# Reading a charged protein surface with a nanobody

Charged groups are comfortable in water, and a binder that covers them must offer partners in return. That is the problem posed by this site on a DUF5348 domain-containing protein from Paenibacillus, where aspartates and arginines lie beside small hydrophobic patches on a run of strands and loops.

Target sequence: MLTMGNSMSYDAGLDRWIVDLGDGSDYPLHCGDSISIFITNTFIRFRIEYDREWHICIGNVKFNLRKQARYTVRM

Starting nanobody (VHH): QVQLQESGGGLVQAGGSLRLSCAASGTSISKNTMGWYRQAPGKERELVAGIYSNGYTDYADSVKSRFTISRDNAKNTVYLQMNSLKPEDTAVYYCAARVPGRPGAYYWGQGTQVTVSS

Residues are numbered sequentially along each chain, without an antibody numbering scheme. All structures are computed, and so is every verdict on whether a change strengthens, weakens or maintains binding. Each variant is built on the running best and compared with it. Swaps always refer to the binder.

## T33S + S53K + D58E

Binder T33 in CDR1 rests on target L14 and hydrogen-bonds to D26. In CDR2, S53 bonds to the backbone of target D26, and D58 forms a salt bridge with target R16. What happens when the first shrinks and the others lengthen?

Computed binding goes down, and no reliable pose emerges. These polar contacts may depend on exact reach, though no single swap can be blamed.

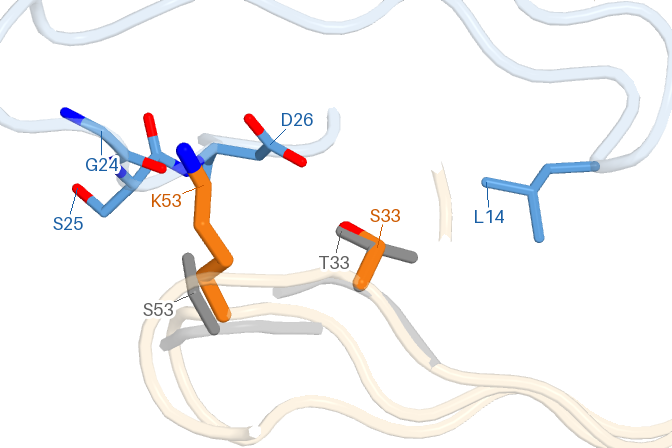
S53K and T33S, laid onto the earlier pose, with old side chains in gray, new ones in orange and target L14, G24, S25 and D26 in blue. Here and below, any dashes link polar atoms that lie close in one sampled model; the discussion ignores those that don't recur across predictions.

## Y56W + Y106W

Binder Y56 in CDR2 lies against target P28 and H30, while Y106 in CDR3 touches and hydrogen-bonds to target D11. How do larger rings fare?

The variant underperforms in silico, and its placement is uncertain. Tryptophan needs more room and lacks tyrosine's hydroxyl, either of which could matter.

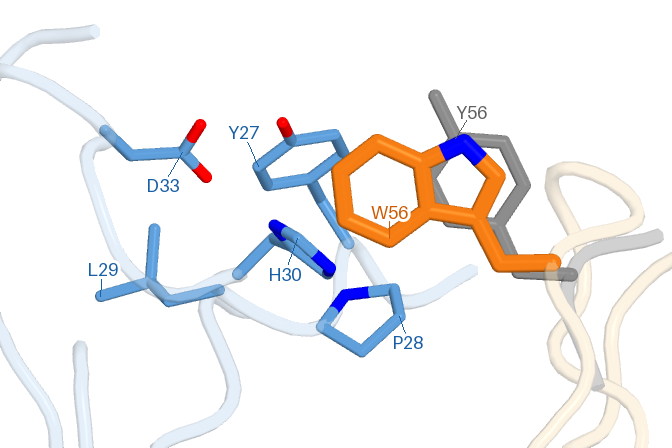
Y56W with target Y27, P28, L29 and H30.

## P100E + Y106N

Within CDR3, P100 sits against target G24 and Y106 engages target D11. What does trading these rings for an acid and an amide do?

The pair is predicted to impair binding, leaving no dependable model of the complex. Glutamate may be unwelcome near the target's aspartates, and asparagine may fall short of D11.

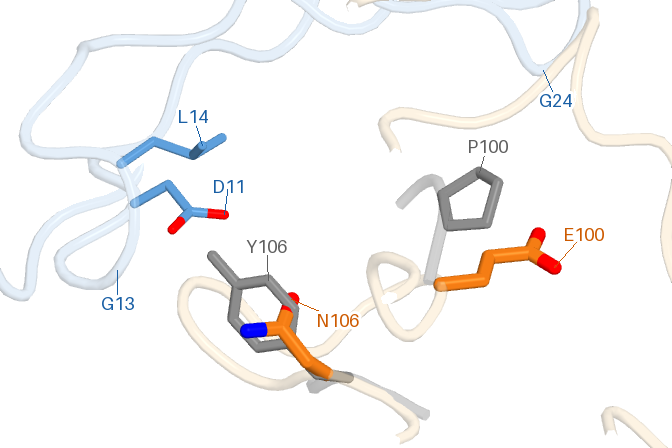
P100E and Y106N, laid onto the earlier pose, with target D11, G13, L14 and G24.

## R102L + G104N

Binder R102 in CDR3 has no lasting contact, and nearby G104 only grazes target D11. Do such lightly engaged positions matter?

The variant is predicted to bind more tightly and becomes the running best. Binder N104 hydrogen-bonds to the backbone of target Y10 and A12, while L102 stays unengaged and P103 loses contact with target R70. The amide's new bonds are a plausible explanation, although neither swap is tested alone.

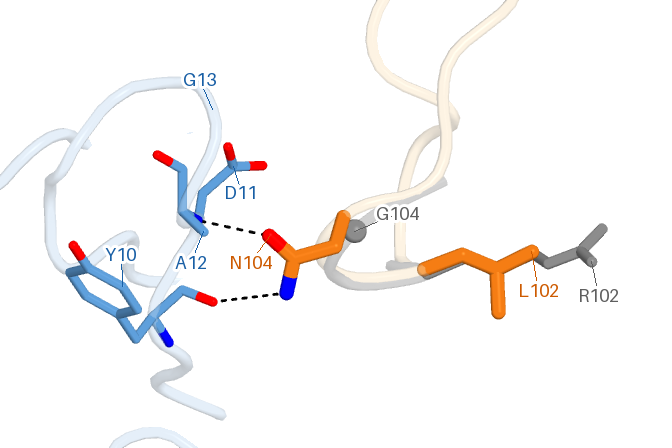
G104N and R102L with target Y10, D11, A12 and G13.

## S53T

Binder S53 touches target S25 and hydrogen-bonds to the backbone of D26. What difference does an added methyl make?

Computed binding goes up, and T53 is carried forward. The contacts stay the same, so they do not explain the gain. Threonine's branch may help hold the hydroxyl in position.

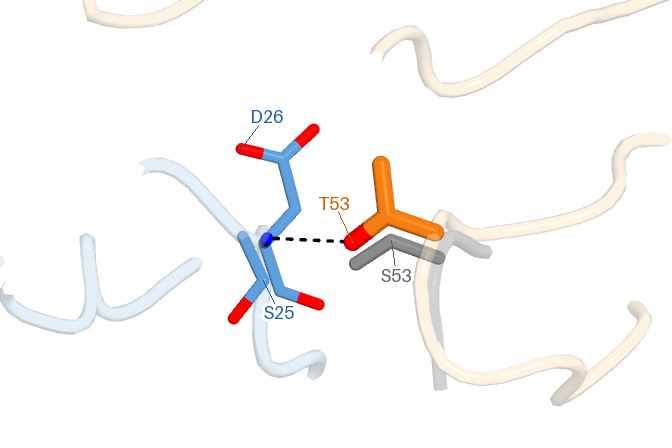
S53T with target S25 and D26.

## P103L

Binder P103 in CDR3 rests against target S9. How does the loop respond to leucine?

The swap is predicted to be deleterious and is set aside. L103 lies against target Q68 instead, and binder R98 gains a salt bridge with target D20. However, framework Y37 loses its bond to the backbone of target G13, and Y106 stops packing against target D11. Removing proline's constraint may shift the fit at a net cost.

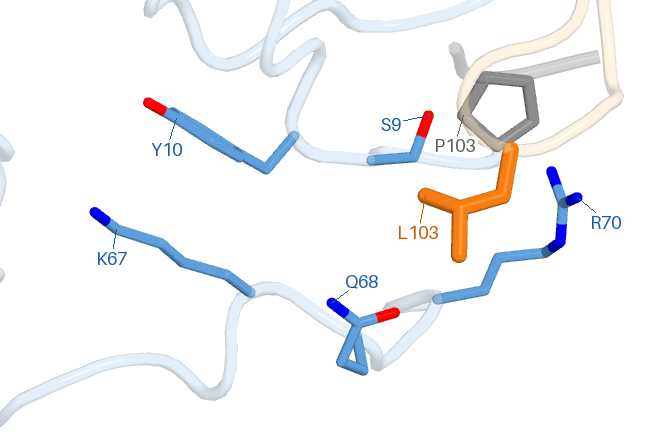
P103L with target S9, Y10, K67, Q68 and R70.

## N32K + N54D + P103L

Binder N32 in CDR1 has no steady partner, N54 in CDR2 brushes target D26, Y27 and P28, and P103 still rests on target S9. What happens when all three change together?

This combination is predicted to improve binding greatly and becomes the running best. Binder D54 packs against target P28 and hydrogen-bonds to H30, K32 just reaches target G24, and L103 again meets target Q68. Binder K31 now leans on target S25 and T53 on D26. Binder Y52 exchanges packing on target I18 for R16, while Y37 leaves target G13.

Since P103L alone lowers computed binding, the gain appears to need one or both of its companions. A carboxylate accepting a hydrogen bond from histidine is an attractive explanation, but N54D is not isolated.

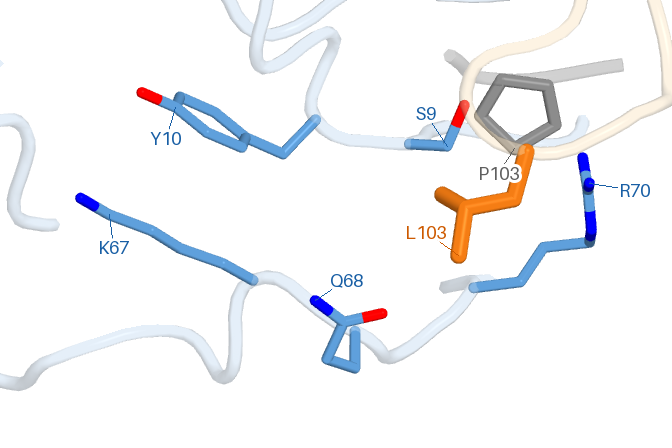
P103L with target S9, Y10, K67, Q68 and R70.

## T53Y

Binder T53 nestles against target D26 and bonds to its backbone. What if the hydroxyl sits on an aromatic ring?

Computed binding falls sharply, with no trustworthy pose. Serine and threonine both make this backbone bond, whereas tyrosine probably holds its hydroxyl too far out and crowds the strand.

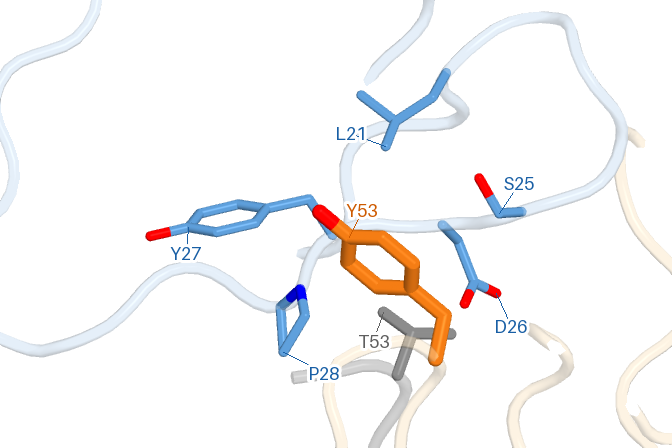
T53Y with target S25, D26, Y27 and P28.

## Y52F

Binder Y52 in CDR2 covers target L14, R16 and P28 and hydrogen-bonds to R16. How much does its hydroxyl contribute?

Without it, the nanobody is predicted to bind much more weakly. F52 touches the same residues but cannot make the hydrogen bond. This single-atom change strongly suggests that packing alone is insufficient here.

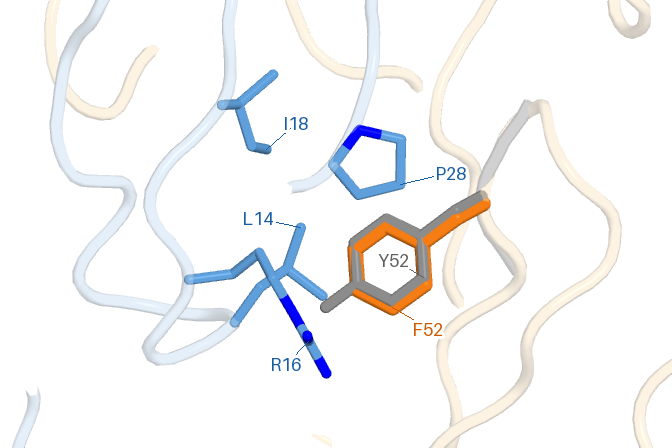
Y52F with target L14, R16, I18 and P28.

## Y52D + D58I + L102F

Binder Y52 and D58 both engage target R16, and L102 skims target R70. What follows when the acid moves to position 52 and hydrophobic side chains fill the others?

The variant underperforms badly in silico. D52 takes over the salt bridge with target R16 and touches P28, I58 meets target L14, and F102 finds no stable partner. CDR1 gains contacts, but binder L47 leaves target L14 and R98 loses its bridge to target D11. A relocated salt bridge apparently cannot make up for the combined losses.

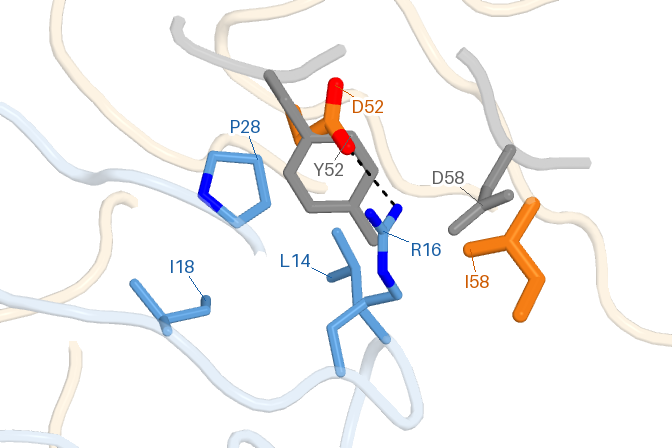
Y52D and D58I with target L14, R16, I18 and P28.

## D54N + R98I + G101L

Binder D54 contacts target P28 and H30. In CDR3, R98 forms salt bridges with target D11, D20 and D26, bonds to S9 and rests on I18, while the backbone of G101 bonds to target D20 and R70. How does a less polar set perform?

Computed binding drops steeply, and the complex cannot be modelled with confidence. Leaving the aspartates without their arginine is a likely cause, though the other swaps may contribute.

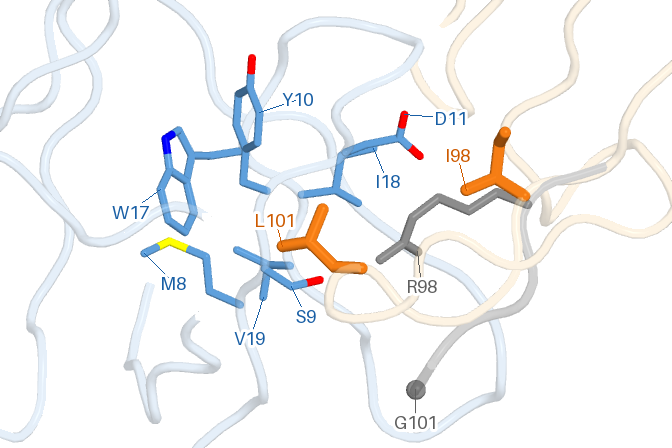
R98I and G101L, laid onto the earlier pose, with target S9, Y10, D11 and I18.

## T33R

Binder T33 hydrogen-bonds to target D26. How does arginine do beside that acid?

It is predicted to be strongly deleterious, and no clear pose results. Binder R98 already pairs with D26, so another long cation may have nowhere to fit.

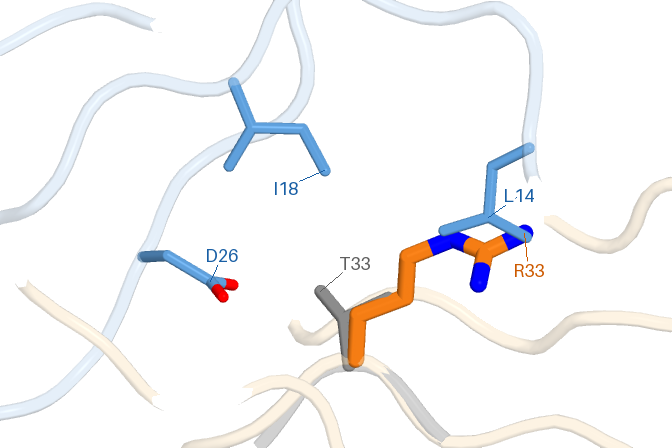
T33R, laid onto the earlier pose, with target L14, I18 and D26.

## Y52L

Binder Y52 spans target L14, R16 and P28, bonding to R16. What does an aliphatic side chain offer?

Leucine is predicted to impair binding severely. It touches the same residues without the hydrogen bond. Binder D58 also loses its bridge to target R16, and Y56 leaves target H30, while CDR1 gains bonds to target G24 and D26. As with phenylalanine, the missing polar link to R16 seems costly.

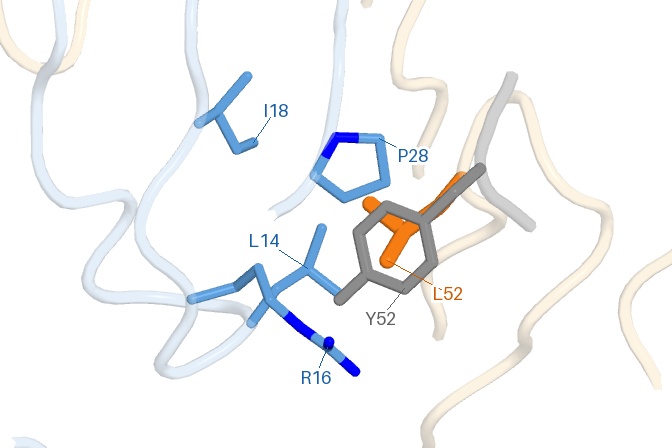
Y52L with target L14, R16, I18 and P28.

## T53S + P100S + L103I

Binder T53 packs against and bonds to target D26, P100 lightly touches target D20 and G24, and L103 meets target Q68. Where do these modest changes lead?

The variant is predicted to bind more weakly. S53 keeps the backbone bond but loses the packing, S100 bonds to target D20 and lies against G24, and I103 shifts to target S9. The result agrees with the earlier preference for threonine, although lost proline rigidity could also offset the new bond.

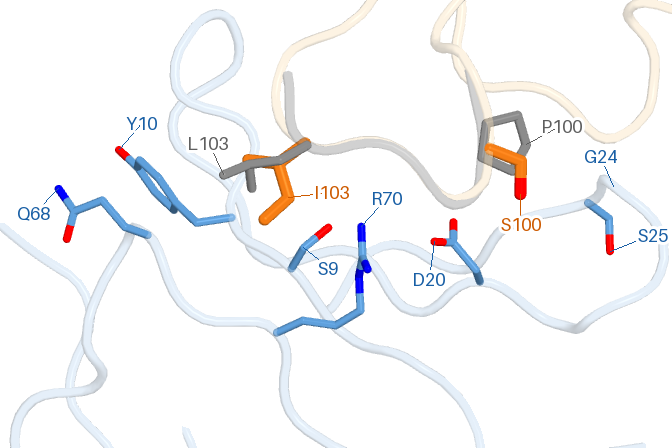
L103I and P100S with target S9, D20, G24 and Q68.

## T33N + G101N + Y106G

Binder T33 bonds to target D26, the G101 backbone to target D20 and R70, and Y106 to target D11. What comes of two amides and a glycine?

Computed binding goes far down, and the pose is unresolved. Glycine cannot supply tyrosine's side-chain bond, and a side chain at 101 may distort the loop, but the effects cannot be separated.

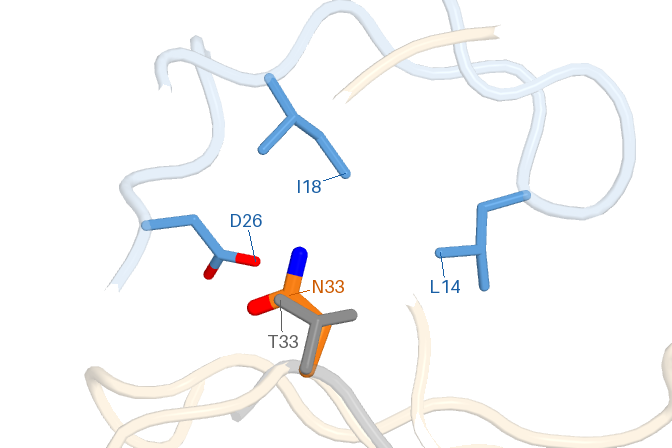
T33N, laid onto the earlier pose, with target L14, I18 and D26.

## Y52P + D54E + D58Y

Binder Y52 and D58 hold target R16, while D54 bonds to target H30. How does CDR2 respond to changing all three?

The variant underperforms by a wide margin in silico, with no convincing arrangement on the target. It removes both the tyrosine at 52 and the acid that serve R16, and proline may also bend the binder's backbone.

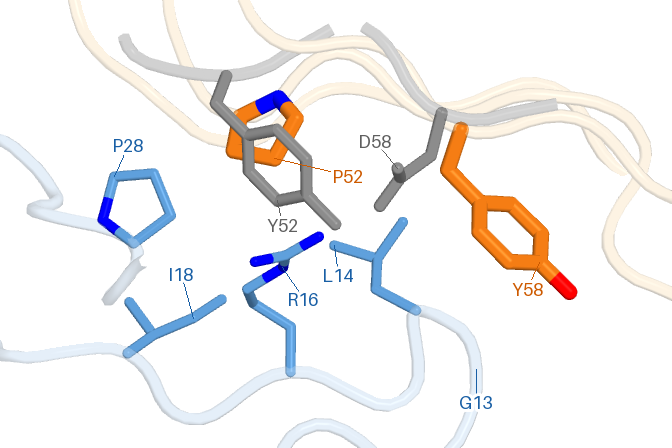
Y52P and D58Y with target L14, R16, I18 and P28.

## K31Q + Y52N + R98F

Binder K31 leans on target S25, Y52 covers the patch around target R16, and R98 pairs with the target's aspartates. What do amides and a phenyl ring achieve?

Much weaker binding is predicted, and no pose is well supported. Phenylalanine cannot balance the acids, and asparagine lacks tyrosine's reach, so either might account for the loss.

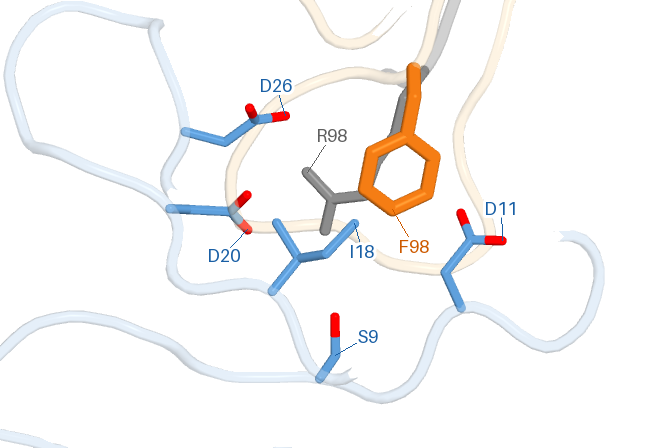
R98F, laid onto the earlier pose, with target S9, D11, I18, D20 and D26.

## Y52R

Binder Y52 combines a flat surface with a hydrogen bond to target R16. How does arginine, also flat-ended and polar, compare?

The swap is predicted to be highly deleterious and yields no reliable complex. Its positive charge would face R16, making repulsion a likely reason.

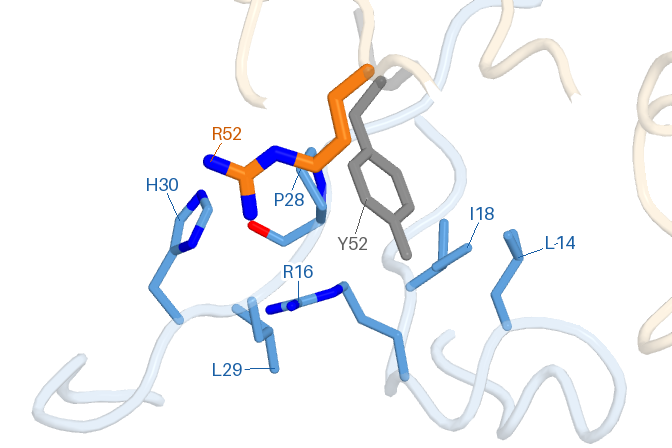
Y52R, laid onto the earlier pose, with target L14, R16, I18 and P28.

## Y52K + G101V + L102I

Binder Y52 engages target L14, R16 and P28, G101 bonds through its backbone to target D20 and R70, and L102 grazes R70. What do lysine and two branched side chains bring?

Computed binding declines heavily, and the placement remains uncertain. Lysine again sets a positive charge beside target R16, while valine may resist a loop shape that glycine allows.

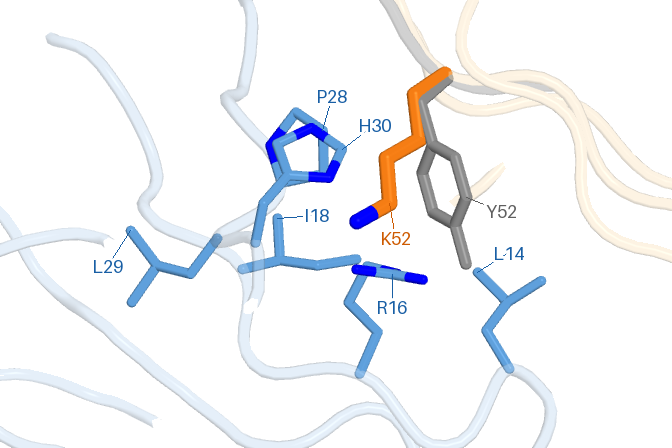
Y52K, laid onto the earlier pose, with target L14, R16, I18 and P28.

## The resulting design

The best design overall carries N32K + S53T + N54D + R102L + P103L + G104N. It far outperforms the starting nanobody in silico, and its interface is predicted with confidence.

Final sequence: QVQLQESGGGLVQAGGSLRLSCAASGTSISKKTMGWYRQAPGKERELVAGIYTDGYTDYADSVKSRFTISRDNAKNTVYLQMNSLKPEDTAVYYCAARVPGLLNAYYWGQGTQVTVSS

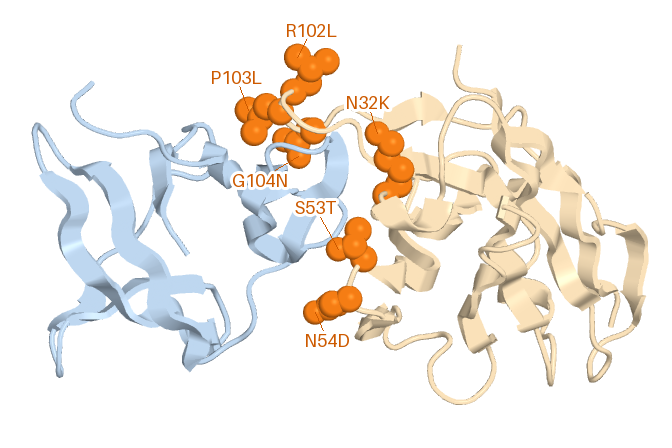
The whole final complex, with the target in pale blue, the binder in pale orange and side chains that differ from the start as orange spheres.

## What this target wants

The predictions favor tyrosine at binder position 52, where the ring covers target L14 and P28 and the hydroxyl bonds to R16. Binder D58 supplies a counter-charge for R16, and framework L47 adds packing on target L14. Arginine at binder 98 serves target D11, D20 and D26, although it is only ever replaced alongside other swaps.

Around these anchors, the models favor compact polar side chains: threonines at binder 33 and 53 for target D26, aspartate at 54 for target H30, and asparagine at 104 for the backbone of target A12. The best design also keeps binder Y56 against target R16 and H30, Y106 bonded to target D11, and glycine at 101, whose backbone meets target D20 and R70.

The predictions argue against bulky side chains at binder 33 and 53, against losing the hydroxyl or adding positive charge at 52, and against leaving the target's aspartates without a partner. Leucine at 103 is favored only as part of a combination, so a swap on this surface is best judged together with the changes that accompany it.